The starting design, a 91-residue minibinder, sat edge to edge with a strand of its target, a bacterial VOC domain-containing protein. None of these binders was made or tested, so every structure and binding effect is a prediction.

Target sequence: MAGPHTGEPNIFVGLHYRDSRAALAWLERAFGFEKTLEIPGPDGNVMHAEMQLGPGIIMLGSGPKDTTTWGANTQGLYVYLPDPDAHFARAKKAGAKIIQQPETTSYGARGYFAHDPEGFLWGFSTYRPQPATV

Starting binder: SAVADSVRRRLLAFFERAGLTPELYAHIEVDIDEGPAFALPFVGAGDRIQLRLRYPDPRNGRRVRAILFFDTREEAEAAVEILRRWGEEAR

In the binder's second strand, Arg65 and Ile67 formed backbone hydrogen bonds with target Thr36 and Glu38. Binder Phe14 and Leu68 rested on target Pro40, and the binder loop from Leu40 to Val43 covered target Met47, His48 and Met59. Binder Arg59 and Arg62 formed salt bridges with target Glu28 and Glu34, respectively.

The first candidate, R59K with R65M, was predicted to preserve affinity. Lysine kept the loop's salt bridge to target Glu28. Methionine retained the strand pairing and the contact with target Leu37 but gave up a salt bridge to Glu50. New contacts from binder Phe42 to target Leu15 and His16 may have compensated. The start remained the baseline, the design on which mutations were made.

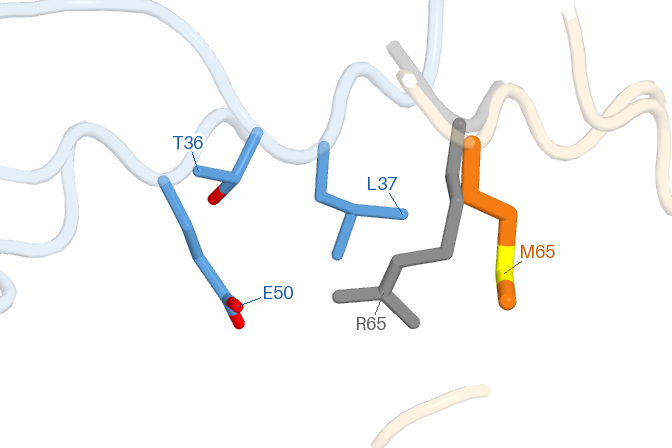
R65M beside target Thr36, Leu37 and Glu50, with the old side chain gray, the new one orange and target residues blue. Only one of the repeated predictions is pictured each time, with dashes for its possible hydrogen bonds; a bond that most other predictions lack is treated as absent in the text.

V43H with N60T was likely an improvement. Histidine lost the valine's contact with target Met47, while threonine, in another loop, only grazed target Glu34, as asparagine had. The contacts did not explain the gain. Both mutations entered the baseline.

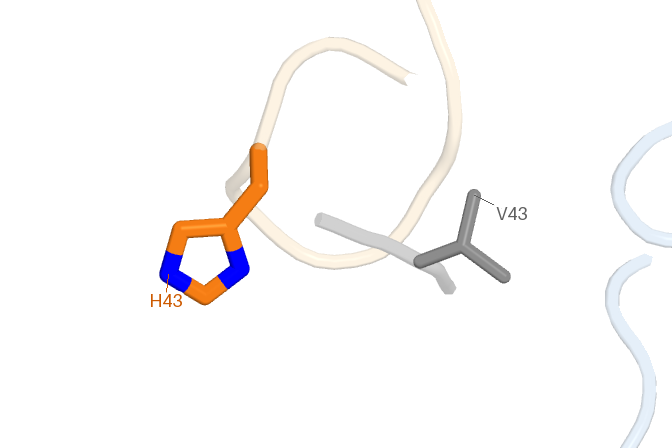
V43H, with the old binder laid onto the new pose and no target residue near enough to draw.

Computed against the baseline, R17Y with A26R was negative for binding. In the first helix, Arg17 had sat near the like-charged target Arg21; tyrosine lay against that residue and hydrogen-bonded to target Glu38. Arg26, in the binder's second helix, made no lasting target contact. The pose shifted and binder Phe38, Leu40 and Pro41 lost contacts with target Met59 and Trp70, perhaps outweighing the new bond.

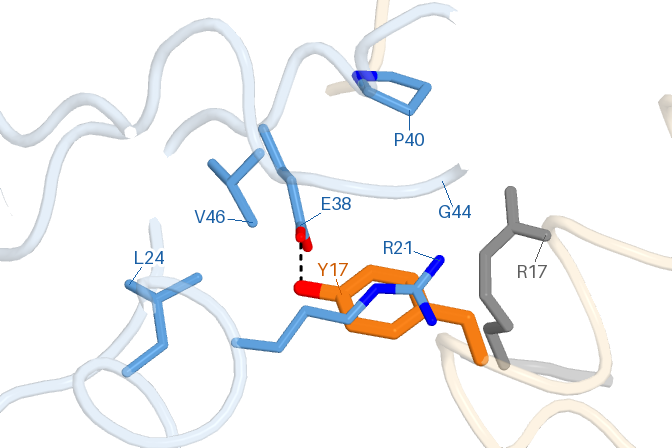
R17Y among target Arg21, Glu38 and Gly44.

F14W with L68R did essentially nothing to predicted binding. Tryptophan stayed on target Pro40, reached Gly44 and added a hydrogen bond to Glu38. Arginine exchanged the leucine's contact with target Pro40 for a hydrogen bond to the Pro42 backbone. The binder shifted and its Phe38 left target His48 and Met59, so gains and losses may have cancelled.

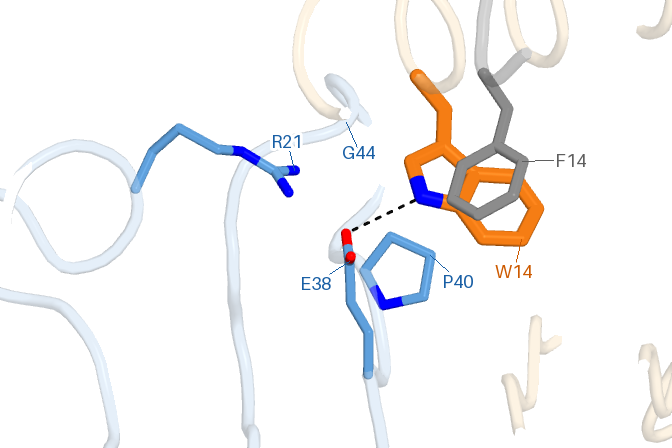
F14W beside target Glu38, Pro40 and Gly44.

With F14L, R59A and I67V on the binder, modelled binding went down. Leucine hardly reached target Pro40, alanine lost the salt bridge to target Glu28, and valine kept the strand pairing and the contact with target Ile39. The first two losses were plausible causes, although neither was tested alone.

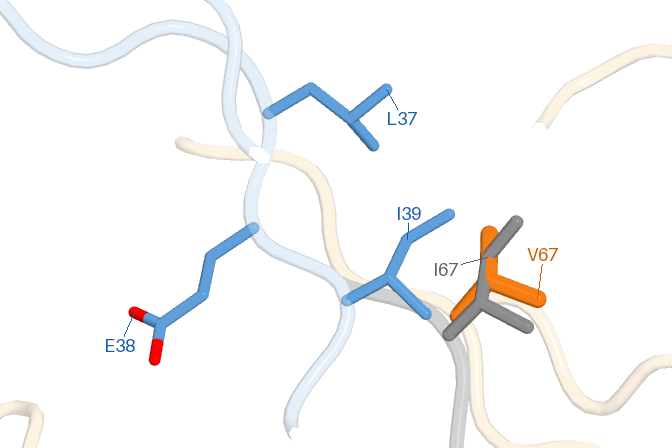
I67V beside target Leu37, Glu38 and Ile39.

The candidate with R17Y and D57N was modelled as affinity-preserving. Tyrosine again engaged target Arg21 and Glu38. In the binder's first strand, asparagine removed a negative charge near target Glu28 and hydrogen-bonded to target Glu34, as binder Thr60 now did too. However, the pose moved and binder Phe38 and Leu40 lost contacts, possibly offsetting the relief of two repulsions. The baseline stood.

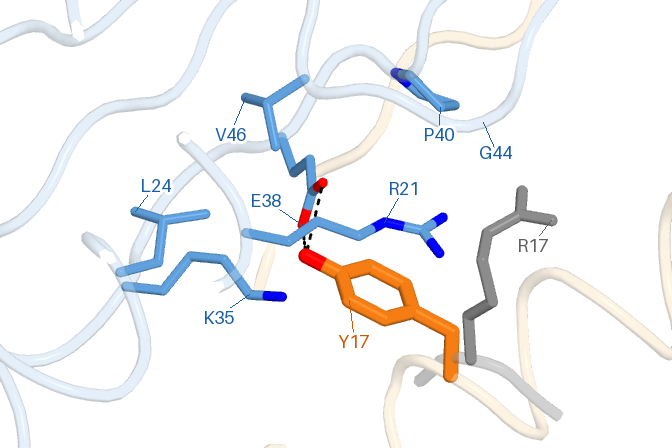
R17Y with target Arg21, Lys35 and Glu38.

R17E with G61P was likely a large setback. Glutamate turned the repulsion with target Arg21 into a salt bridge, but the pose shifted and loop contacts with target Met59 and Trp70 were lost. Neither glycine nor proline at binder position 61 held the target. Proline restricts the backbone far more than glycine and may have distorted the start of the second strand.

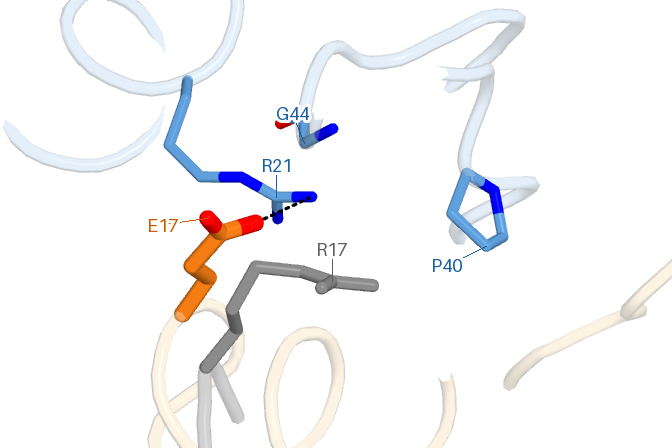
R17E near target Arg21, Pro40 and Gly44.

For R17V with R65K, the computed outcome was strongly negative for binding. No reliable pose emerged, so there were no new contacts to interpret. Valine suits helices poorly, and lysine might not reproduce the arginine's fit with target Leu37 and Glu50, but both explanations were conjecture.

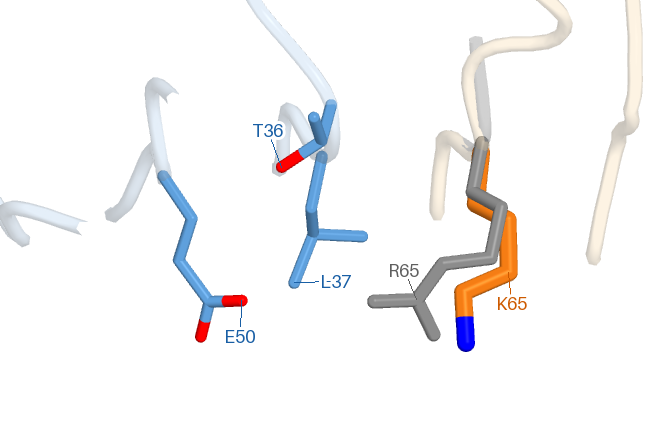
R65K with target Thr36, Leu37 and Glu50.

What R59K, T60L and A66G together did to predicted binding was reduce it. Leucine settled against target Glu34, but lysine lost the bridge to target Glu28 that it had kept in the first candidate. Glycine, like alanine, only brushed target Leu37 and Glu38, and its flexibility may have loosened the pairing strand.

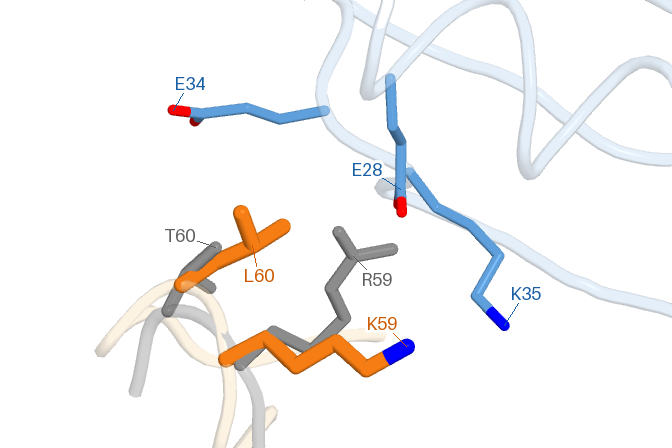
T60L and R59K near target Glu28, Glu34 and Lys35.

With R17Y, D57N and V64I on the binder, expected binding went up. Binder Tyr17 and Asn57 repeated their hydrogen bonds to target Glu38 and Glu34, and Ile64, in the second strand, lay on target Lys35 as valine had. Since the first two mutations together had been neutral, V64I appeared to make the difference in this setting, perhaps because its extra carbon better covered the lysine's aliphatic stem. All three were carried forward.

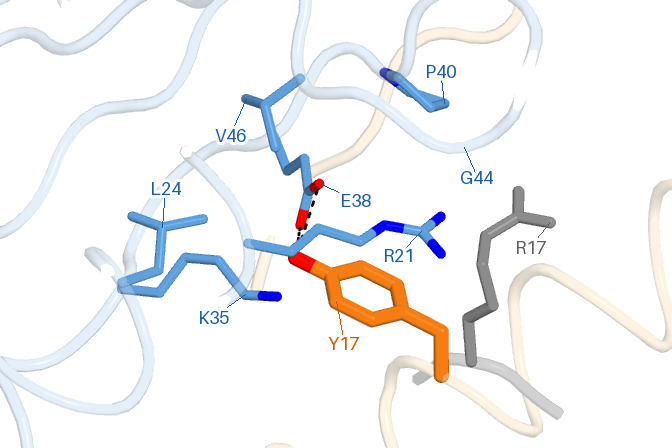
R17Y surrounded by target Arg21, Leu24, Lys35 and Glu38.

Y17E with T60N was predicted to maintain the new baseline's affinity. Glutamate traded the tyrosine's contacts with target Glu38 for a salt bridge to target Arg21, and asparagine kept the loop's hydrogen bond to target Glu34. Neither was adopted, but the tolerance of glutamate here suggested that G61P had driven the earlier loss.

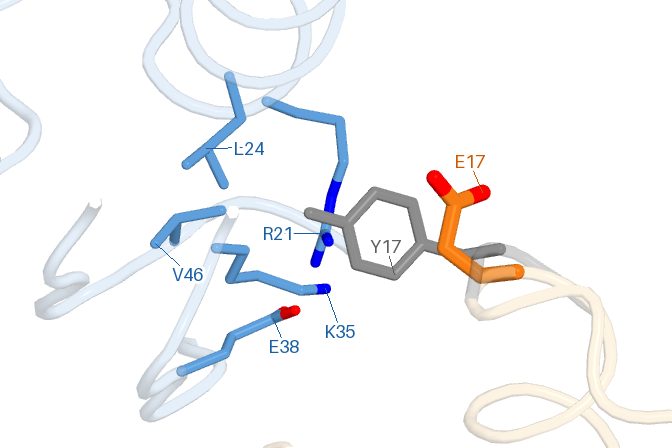
Y17E near target Arg21 and Glu38.

F14L with A66K was likely a severe setback. The binder could not be placed with confidence. Leucine had previously fallen short of covering target Pro40, and a long, charged lysine may have fitted poorly in the alanine's place on the pairing strand, but their effects could not be separated.

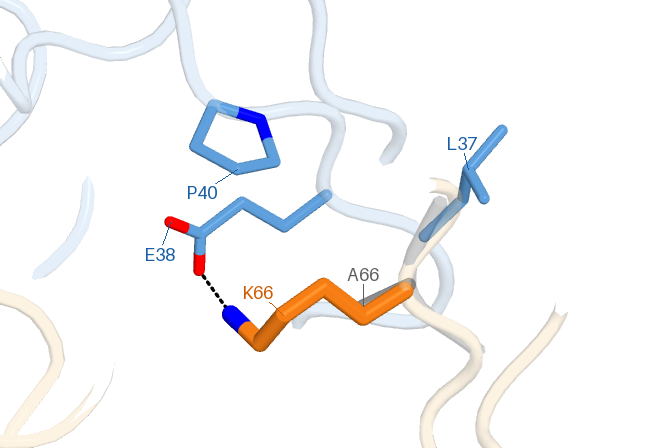
A66K with target Leu37, Glu38 and Pro40.

Computed against the baseline, L68F with V80I came out positive for binding. Phenylalanine replaced leucine on target Pro40, and aromatic faces often stack well on proline rings. Position 80, in the binder's third helix, had no steady target contact before or after, so any contribution was probably indirect. Binder Phe14, Pro41 and Arg62 also gained contacts with target Glu38, His48 and Glu34, respectively. Both mutations joined the baseline.

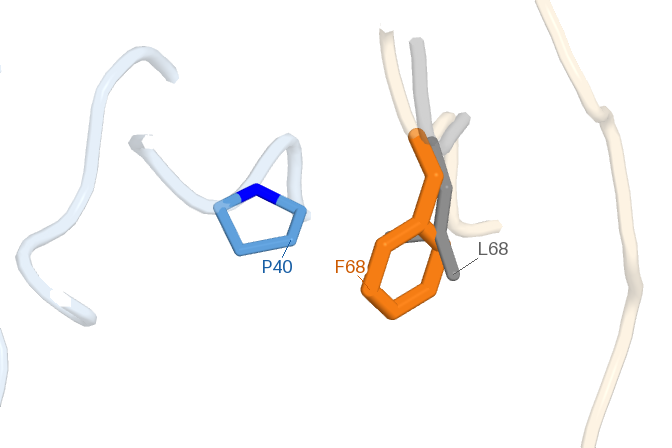
L68F beside target Pro40.

The effect of Y17R with N57Y was to reduce predicted binding. Arginine hydrogen-bonded to the backbone of target Gly44 but lost Glu38 and restored the repulsion with Arg21. Binder Tyr57 engaged target Glu28 and Lys35 in place of Glu34, which also lost its hydrogen bond from binder Thr60. Either disruption could have accounted for the decline.

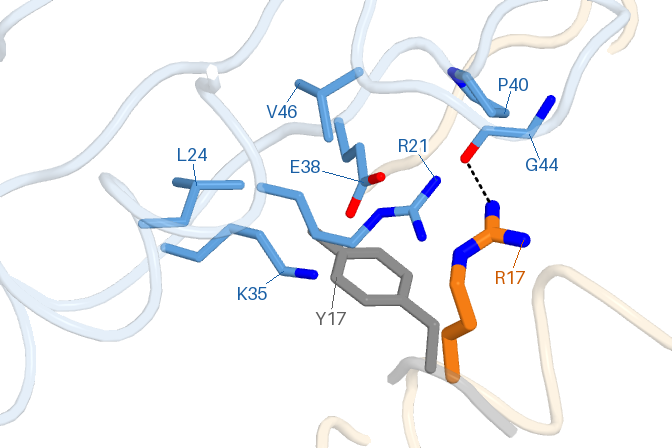
Y17R among target Arg21, Glu38 and Gly44.

With I64T and F68T on the binder, modelled binding fell sharply. Binder Thr64 still touched target Lys35 and Thr36, but binder Thr68 scarcely met target Pro40. Threonine suits strands, so the loss of nonpolar surface at these two positions seemed the likelier cause.

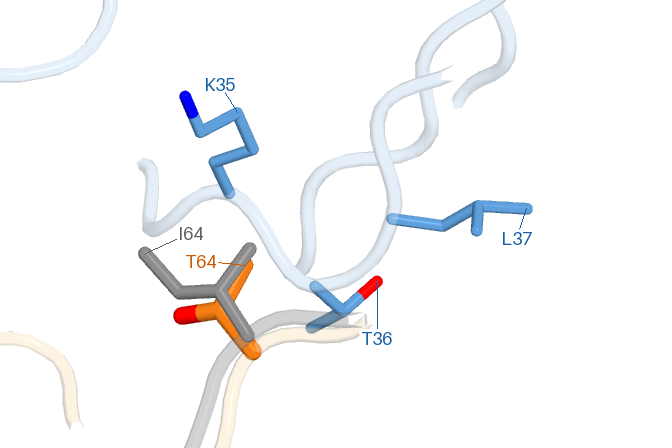
I64T beside target Lys35, Thr36 and Leu37.

The candidate carrying I67V and F69M was computed to be affinity-preserving. Both second-strand residues stayed on target Ile39 and the backbone pairing held, although valine lost target Leu37 and methionine lost target Met47. These positions apparently tolerated other hydrophobic side chains. The baseline was unchanged.

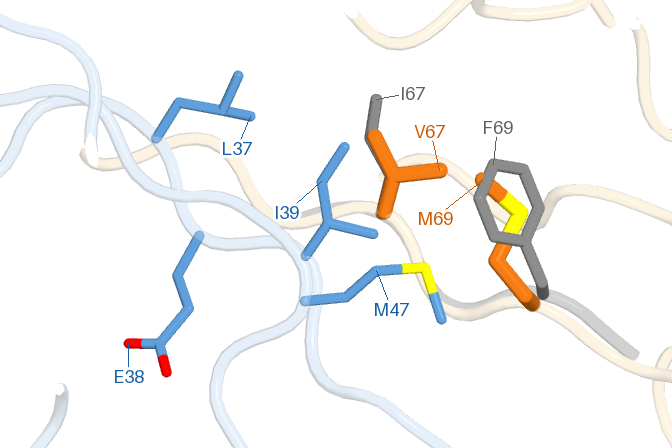
I67V and F69M with target Leu37, Glu38, Ile39 and Met47.

The combination of F14Q, L40H and R65Y was likely a major setback. Glutamine put a polar group on target Pro40 and no longer reached Glu38. Histidine hydrogen-bonded to target His48 but left Met47, and tyrosine kept the strand pairing without the salt bridge to target Glu50. Binder Tyr17 also lost its hydrogen bond. Since R65M had dropped the same bridge in a neutral candidate, that loss alone was an unlikely explanation.

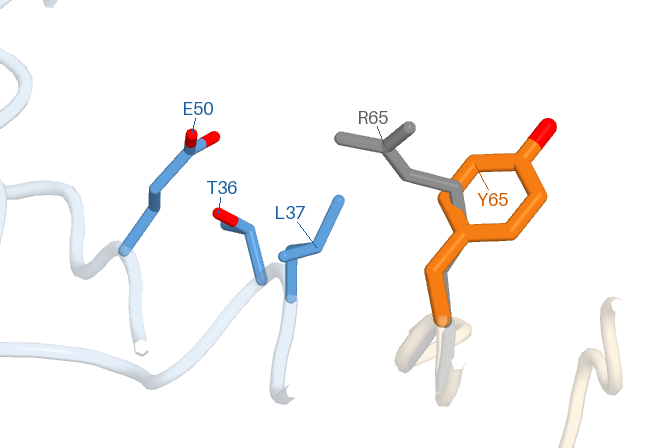
R65Y beside target Thr36, Leu37 and Glu50.

The best design carried R17Y, V43H, D57N, N60T, V64I, L68F and V80I. It had a confidently modelled interface and was predicted to bind far better than the start.

Final binder: SAVADSVRRRLLAFFEYAGLTPELYAHIEVDIDEGPAFALPFHGAGDRIQLRLRYPNPRTGRRIRAIFFFDTREEAEAAIEILRRWGEEAR

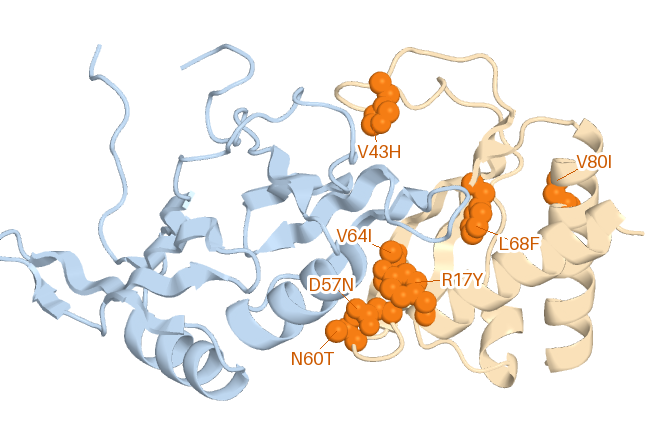
The final complex, with the target pale blue, the binder pale orange and side chains that differ from the start as orange spheres.

The predictions favored a binder strand paired with target Thr36 and Glu38 through positions 65 and 67 and lined with nonpolar side chains: isoleucine at 64 against target Lys35, and hydrophobic residues at 67 and 69 over target Ile39. They favored aromatic rings at binder positions 14 and 68 around target Pro40, with a nonpolar loop from 38 to 42 covering target Met47, His48, Met59 and Trp70.

Among the polar positions, the preferred binder had tyrosine or glutamate at 17 facing target Arg21, neutral hydrogen-bonding residues at 57 and 60 facing target Glu34, and arginines at 59, 62 and 65 facing target Glu28, Glu34 and Glu50. The features to avoid, inferred from combined mutations, were like charges across the interface, smaller or polar replacements for the rings on target Pro40, proline at binder position 61, and glycine or lysine at 66.